The starting design was a 120-residue nanobody with no well-defined place on its target, a phosphopantetheine binding protein from Actinomycetes. All structures and binding outcomes described here came from calculation, not experiment.

The target sequence was: MDDMLVSGSAPASSQDDLRRWLTARVADYLECPAEGIDPLVPLGEYGLDSVVALAVAGEIEDHLNVTLDSTVLWDHPSIDALARYLHPTD

The starting nanobody was: QVQLQESGGGLVQAGGSLRLSCAASGSSLRRYLSGWYRQAPGKQRELLASIISRRFTEYADSVKDRFTISRDNAKNTVYLQINSLKPEDTAVYYCNSDRITRFGLGPEYWGQGTQVTVSS

The predicted pose of the binder on its target:
């Protein structure tokens, strides 16, 4: 087995994994099923306010071990936009 | 449900420092807006500092030069470092946590409080 970063859980390994993870986090804050979340719809249309946006940004920072601008969810307002920004693929 | 327990208060001389702790159990604080309040005798409870995540914090103007809020997610604990203490800082200090939801904040949970007494 590899080191401790792999032993318990893995970070998102693909853009699709990140989309699923983000969908689950947003669904939790909305208290609704993940299946009801369209990754192309801007999160503001689901009623997420600025406090929730900052909380989601903090969870992303912890999950990916990165530092994000506090405006990240305004600049990339949907799950799909966030996933493309955070895990760009060629 | 989250249960909150404050500690770290006590008697300190003016100019001194204390670190207050708010240990949470029952739920992770990462989904909560946590804050520190204080209440002096005969006064209303006032908000001092709040934290959403390790980098998203806010402070009351009256304390922002002297107080620092932080959170340790592994210990599920929120801290308030209170420096350059003055007799006017004498109060009971309370930890609060508000669940962050799509409808705003709530439900809200409070600790029992910890007494800070600053002597001259």
């Amino acid at each position: 087995m590899d080191d401790m970063l792999v032993s318990g859980s893995a970070p998102a390994s693909s853009q699709d994994d990140l989309r699923r993870w983000l969908t689950a986090r947003v669904a939790d804050y909305l208290e609704c099923p993940a299946e009801g979340i369209d990754p192309l719809v801007p999160l503001g249309e689901y009623g997420l306010d600025s406090v929730v946006a900052l909380a989601v940004a903090g969870e992303i920072e912890d999950h990916l071990n990165v530092t994000l601008d506090s405006t990240v969810l305004w600049d990339h307002p949907s799950i799909d936009a966030l996933a493309r920004y955070l895990h760009p693929t060629d | 449900q989250v249960q909150l327990q404050e500690s770290g208060g006590g008697l300190v001389q003016a100019g001194g420092s204390l670190r207050l702790s708010c240990a949470a159990s029952g739920s992770s604080l990462r989904r909560y807006l946590s804050g520190w309040y204080r209440q002096a005798p005969g006064k209303q409870r006032e908000l001092l500092a709040s934290i959403i995540s390790r980098r998203f914090t806010e402070y009351a103007d009256s304390v922002k030069d002297r107080f620092t809020i932080s959170r340790d997610n592994a210990k599920n604990t929120v801290y308030l470092q209170i420096n350059s203490l003055k007799p006017e800082d004498t109060a009971v200090y309370y930890c609060n946590s508000d669940r962050i939801t799509r409808f705003g904040l709530g439900p809200e949970y409070w600790g029992q409080g910890t007494q800070v007494t600053v002597s001259s």

Residues are numbered sequentially along each chain, not by an antibody scheme, and every substitution was made in the nanobody.

The first mutant had tyrosine in place of Arg30 in CDR1, tyrosine in place of Arg54 in CDR2 and phenylalanine in place of Ile100 in CDR3, which together hurt predicted binding. Neither version could be placed reliably on the target, so no contact explained the difference. The starting sequence remained the working design.

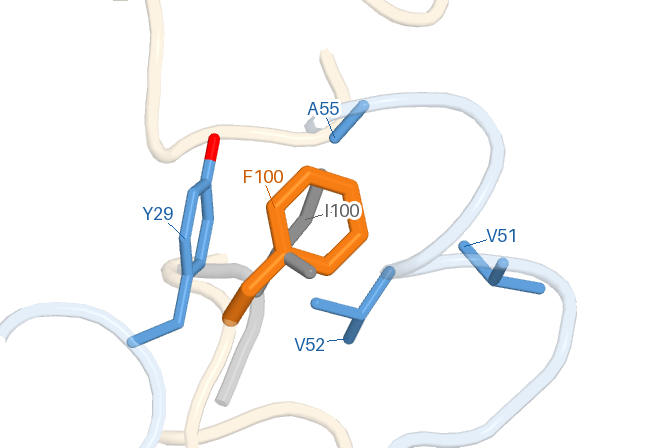
Phenylalanine in place of Ile100 near target Tyr29, Val51, Val52 and Ala55, with the old side chain gray, the new one orange and the target's residues blue. In every panel, a dashed line is a polar contact in that particular model; the text counts only contacts that most of the models share.

Serine in place of Arg55, in CDR2, left the modelled hold on the target far tighter. The nanobody now settled into a definite position, with Ser55 hydrogen bonded to the target's Glu61. Arginine might have seemed the natural partner for a glutamate, but a short hydroxyl side chain probably fitted where a long, charged one could not. This became the working design.

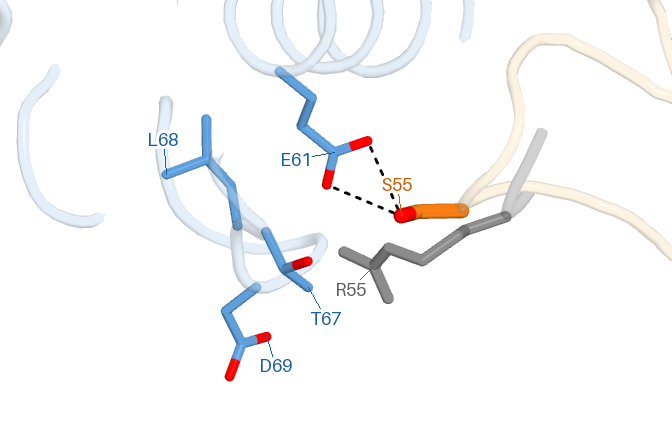
Serine in place of Arg55, with target Glu61, Thr67, Leu68 and Asp69.

With leucine in place of Arg54, tyrosine in place of Phe56 and proline in place of Thr101, the nanobody was predicted to bind far more loosely, and its position became uncertain again. Arg54 had lain against the target's Glu61 and hydrogen bonded to the backbone of its Val66. Phe56 had covered target Leu54, Ala57, Gly58, Glu61 and Ser70, while Thr101 in CDR3 only grazed the surface. The CDR2 pair had more contacts to lose, but proline could also have reshaped CDR3. None was kept.

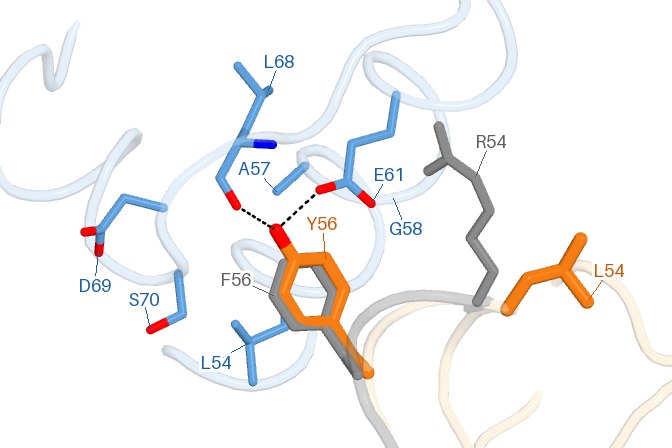
Tyrosine in place of Phe56 and leucine in place of Arg54, with target Leu54, Ala57, Gly58, Glu61 and Ser70.

It seemed that aspartate in place of Arg31 and lysine in place of Ile52 left expected affinity much lower. Arg31 in CDR1 had made a salt bridge and a backbone hydrogen bond with the target's Asp28 and leaned on its Tyr29. Ile52 in CDR2 had rested on target Leu54 and Ala55. The mutant had no reliable placement and was dropped. Either an acid facing an acid or a charge on a hydrophobic patch could have been responsible.

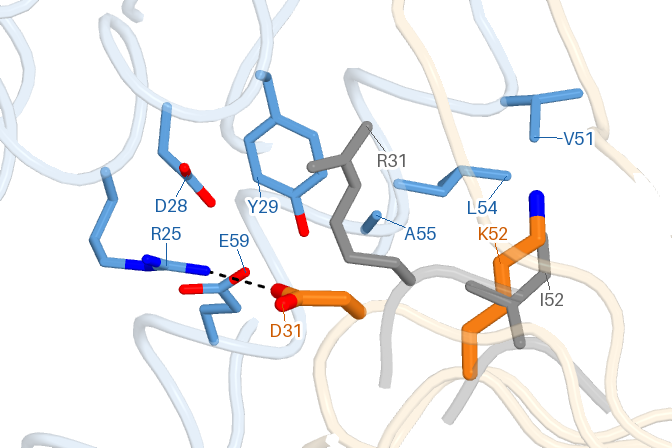
Aspartate in place of Arg31 and lysine in place of Ile52, with target Asp28, Tyr29, Leu54 and Ala55.

Binding was computed for alanine in place of Ser55, which hurt it badly. Removing only the hydroxyl that bonded to the target's Glu61 was enough to unsettle the whole complex. Small size alone therefore did not seem to explain serine's advantage, and the hydrogen bond probably mattered too. Serine stayed.

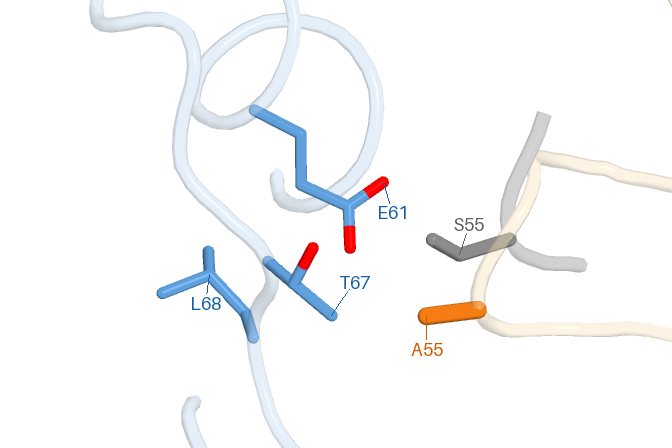
Alanine in place of Ser55, with target Glu61, Thr67 and Leu68.

Phenylalanine in place of Arg99 and isoleucine in place of Arg102, both in CDR3, tightened the predicted hold. Position 99 made no lasting contact with either side chain. Ile102 kept the arginine's contact with the target's Leu30 and added its Gly47, although the nanobody's Arg30 lost a backbone hydrogen bond to target Tyr29 and Ile100 slipped off that same ring. A hydrophobic side chain plausibly suited the leucine better, but the two substitutions were not separated. Both entered the working design.

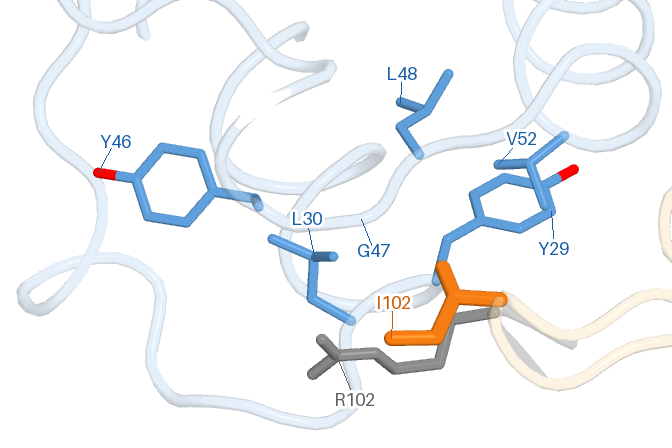
Isoleucine in place of Arg102, with target Tyr29, Leu30, Gly47 and Val52.

Once it carried alanine in place of Leu33, glycine in place of Ser53 and histidine in place of Phe103, the nanobody bound more tightly in the model. The new residues did little directly. Position 33 in CDR1 stayed clear of the target, Gly53 touched the target's Gly58 more lightly than serine had, and His103 just reached its Glu31.

The gains lay elsewhere: Arg54 found a hydrogen bond to target Asn65, framework Asn73 met target Asp62, and Ile100 met target Ala55, while Arg31 gave up its bond to the backbone of target Asp28. Smaller side chains may have let the loops reseat, though no single substitution could be credited. All three were carried forward.

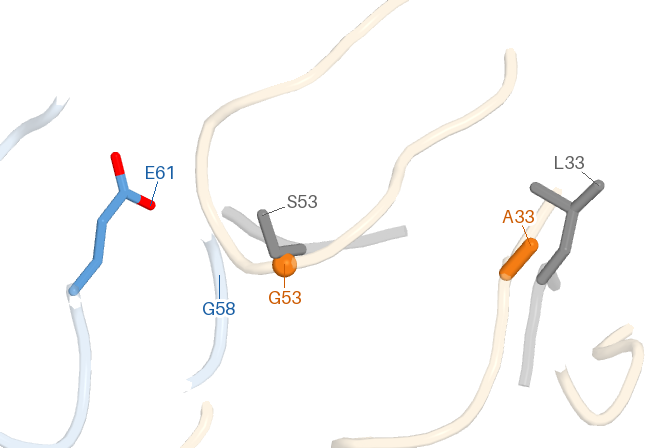
Glycine in place of Ser53 and alanine in place of Leu33, with target Gly58 and Glu61.

Isoleucine in place of Phe56 appeared to leave computed affinity far lower. The ring had spread across target Leu54, Ala57, Gly58, Glu61 and Ser70, whereas isoleucine reached only Leu54, and the nanobody's Ile100 also came away from target Ala55. Alanine and glycine leave a shallow stretch on a helix, which a broad, flat ring presumably covered better than a branched chain could. Phe56 was retained.

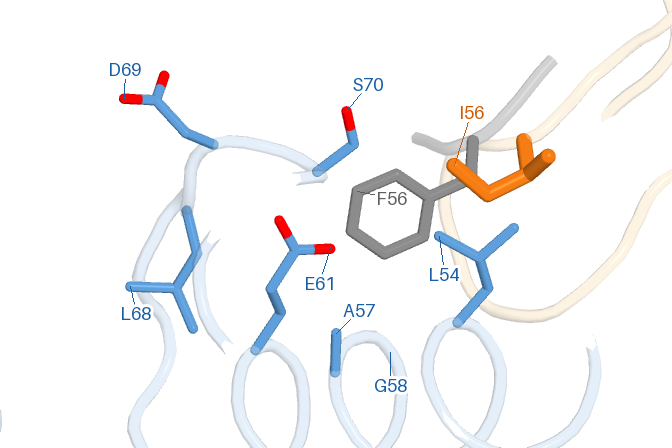
Isoleucine in place of Phe56, with target Leu54, Ala57, Gly58, Glu61 and Ser70.

Binding was modelled for serine in place of Arg30, valine in place of Ile52 and arginine in place of His103, which together weakened it. Ser30 still brushed the target's Tyr29 but lost arginine's faint contact with its Glu59. Val52 sat on target Leu54 and Ala55 as isoleucine had, and Arg103 even gained a salt bridge to target Glu31. The contacts offered no clear explanation, though valine may have buried less surface. The mutant was set aside despite its new salt bridge.

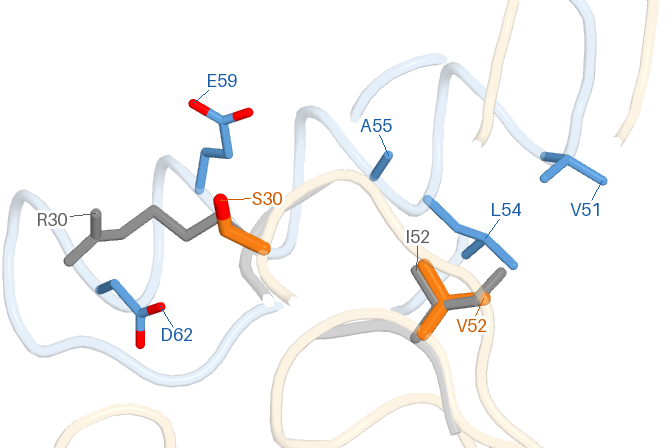
Valine in place of Ile52 and serine in place of Arg30, with target Leu54, Ala55, Glu59 and Asp62.

Lysine in place of Arg54, tyrosine in place of Phe56 and asparagine in place of His103 loosened the predicted hold. Tyr56 kept most of the ring's contacts and added hydrogen bonds to the target's Glu61 and the backbone of its Leu68. Asn103 lost touch with the target, while Ile100 regained target Tyr29. Lys54 merely skimmed target Asp62, giving up arginine's bonds to Asn65 and the backbone of Glu61 and Val66. That was the most visible loss, though not a proven cause, and the working design stood.

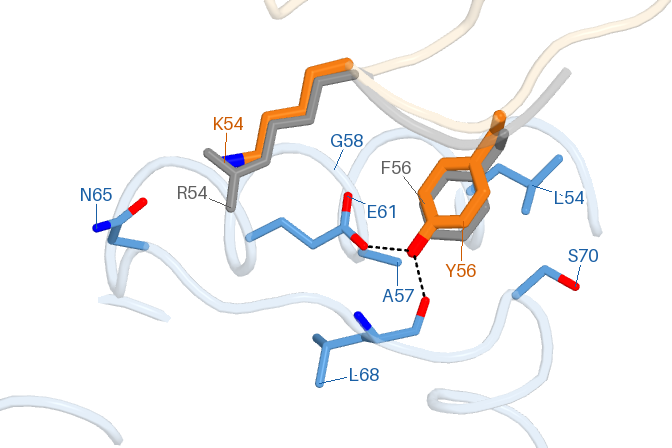
Tyrosine in place of Phe56 and lysine in place of Arg54, with target Leu54, Ala57, Glu61, Asn65, Leu68 and Ser70.

With only leucine in place of Arg54, the nanobody was expected to bind more loosely. The leucine lay against the target's Asp62 but could make none of the hydrogen bonds to its Glu61, Asn65 and Val66. Exposed carbonyls at the end of a helix suit a guanidinium group, which can donate in several directions. Since lysine had also failed to keep those bonds, geometry probably counted as well as charge. Arg54 stayed.

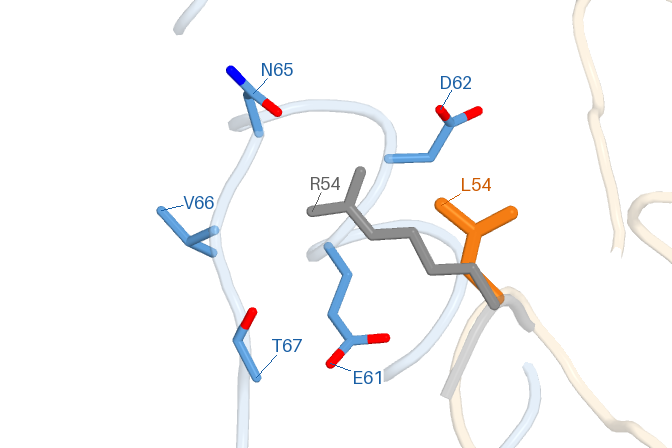
Leucine in place of Arg54, with target Glu61, Asp62, Asn65 and Val66.

Phenylalanine in place of Arg54 and aspartate in place of Ile100 seemed to leave predicted affinity much lower, and the nanobody no longer had a settled position. Besides removing arginine's hydrogen bonds, this put a charge where Ile100 had nestled against target Val51, Val52 and Ala55. Leucine at 54 had cost less, so the aspartate may have done much of the harm, although the bulkier ring could have too. Neither was kept.

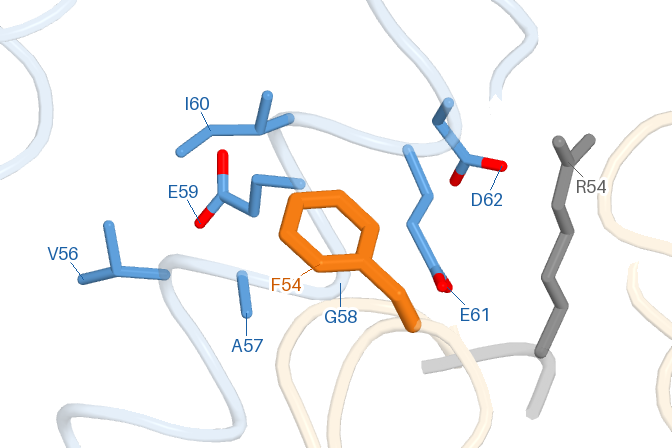
Phenylalanine in place of Arg54, laid onto the earlier design's pose, with target Gly58, Glu59, Glu61 and Asp62.

When binding was calculated for valine in place of Gly53 and glycine in place of Ser55, it suffered greatly. The mutant could not be placed with any certainty and was discarded. Glycine at 55, like alanine, lacked the hydroxyl for the target's Glu61, which might have been enough. Valine may also have crowded the spot where Gly53 approached the target's Gly58.

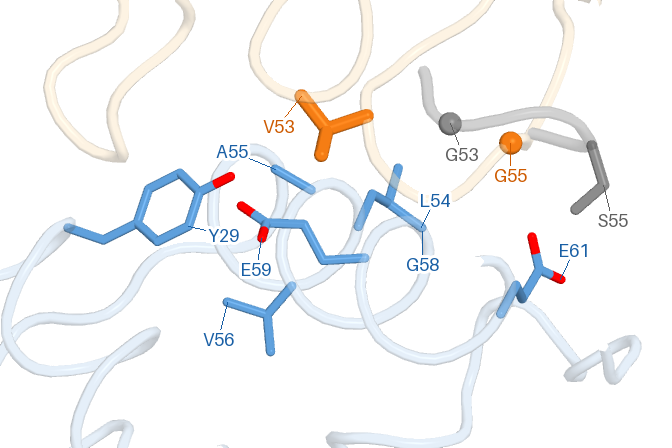
Glycine in place of Ser55 and valine in place of Gly53, laid onto the earlier design's pose, with target Ala55, Gly58 and Glu61.

Lysine in place of Ile52 and tyrosine in place of Phe56 left the computed hold far looser, with no dependable placement. Tyrosine at 56 had been compatible with a defined complex in one earlier mutant, whereas neither mutant with Lys52 had one. Suspicion therefore fell on the charge brought against target Leu54 and Ala55, though lysine was never tried alone there. The working design was unchanged.

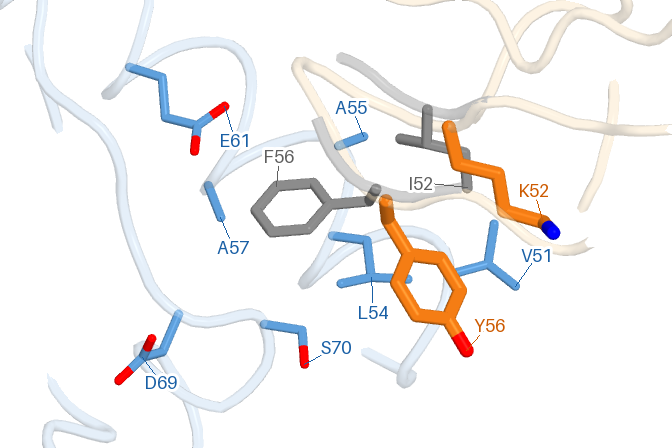
Tyrosine in place of Phe56 and lysine in place of Ile52, laid onto the earlier design's pose, with target Leu54, Ala55, Ala57, Glu61 and Ser70.

Given lysine in place of Arg30, the nanobody was predicted to bind about as before. Arginine had only grazed the target's Tyr29 and Glu59, and lysine lay near the like charge of its Arg25 at no evident cost. This looked like a peripheral position, and the arginine was left there.

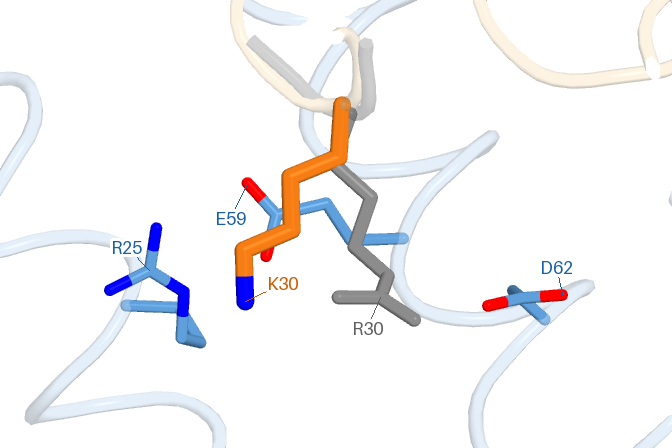
Lysine in place of Arg30, with target Arg25, Glu59 and Asp62.

It appeared that lysine in place of Arg30, glutamine in place of Arg54 and isoleucine in place of Ser55 left expected affinity far lower. The complex lost its definition and the mutant was dropped. Lys30 had been harmless alone, which pointed to CDR2, where both side chains that bonded to the target around Glu61 had been replaced.

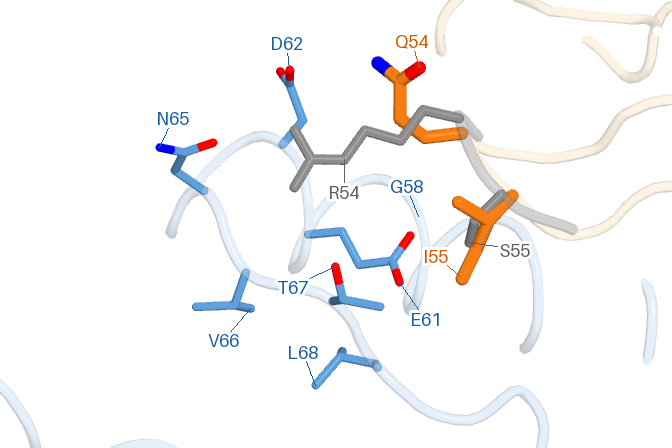
Glutamine in place of Arg54 and isoleucine in place of Ser55, with target Glu61, Asp62, Asn65 and Val66.

Binding was modelled for histidine in place of Phe56 and leucine in place of Ile102, which hurt it severely. Leu102 met the target's Leu30 just as isoleucine had. His56, however, kept only target Leu54, while Ser55 lost its bond to target Glu61 and Ile100 left target Ala55. The resemblance to the Ile56 mutant suggested that a smaller, more polar ring could not stand in for phenylalanine. Neither substitution was adopted.

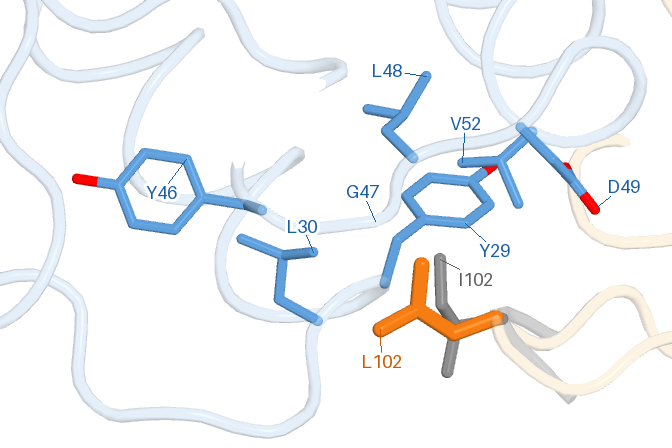
Leucine in place of Ile102, with target Tyr29, Leu30, Gly47 and Val52.

Proline in place of Arg54 and valine in place of Phe56 left the predicted hold much looser and the nanobody's position unresolved. Proline could supply none of arginine's hydrogen bonds and may have distorted CDR2, while valine offered even less surface than isoleucine for the patch around target Ala57 and Gly58. This pair was also rejected.

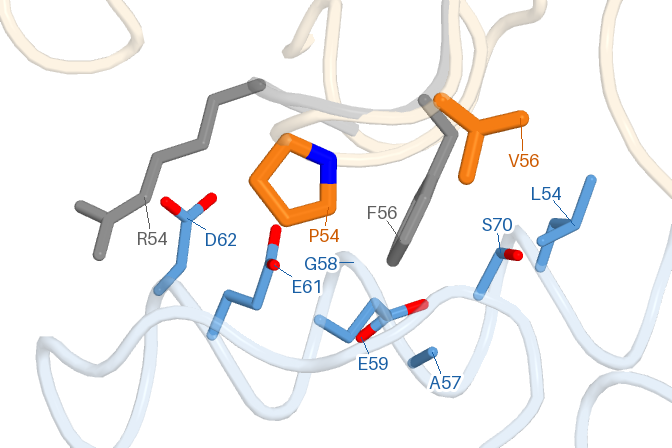
Valine in place of Phe56 and proline in place of Arg54, laid onto the earlier design's pose, with target Leu54, Ala57, Gly58, Glu61 and Ser70.

The best design overall thus carried Ala33, Gly53, Ser55, Phe99, Ile102 and His103. It was predicted to bind far better than the start, with a well-defined interface.

Its sequence was: QVQLQESGGGLVQAGGSLRLSCAASGSSLRRYASGWYRQAPGKQRELLASIIGRSFTEYADSVKDRFTISRDNAKNTVYLQINSLKPEDTAVYYCNSDFITIHGLGPEYWGQGTQVTVSS

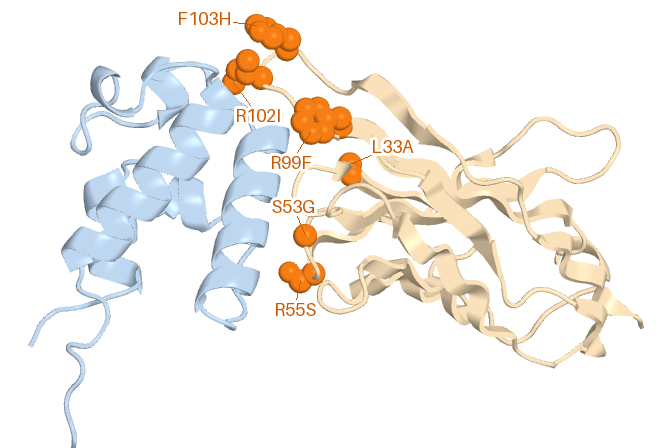
The whole final complex, with the target pale blue, the nanobody pale orange and the side chains that differ from the start as orange spheres.

On this target, the predictions favored an interface built around CDR2, set against the helix that carries target Leu54 to Asp62. The firmest evidence, from single substitutions, was for serine at nanobody position 55 to bond to target Glu61, phenylalanine at 56 to cover the shallow patch at target Ala57 and Gly58, and arginine at 54 to reach target Asn65 and the nearby backbone.

Less directly, they favored hydrophobic side chains at 52 and 100 against the target's Val51, Val52, Leu54 and Ala55, another at 102 against its Leu30, and little bulk at 53. At the edges, Arg31 paired with target Asp28 and Asn73 bonded to target Asp62, while position 30 accepted either arginine or lysine. The changes to avoid were removing the hydroxyl at 55, shrinking the ring at 56, replacing Arg54 and, probably, putting charge at 52 or 100 or an acid opposite target Asp28. A new salt bridge or hydrogen bond did not guarantee better predicted binding when other positions changed with it.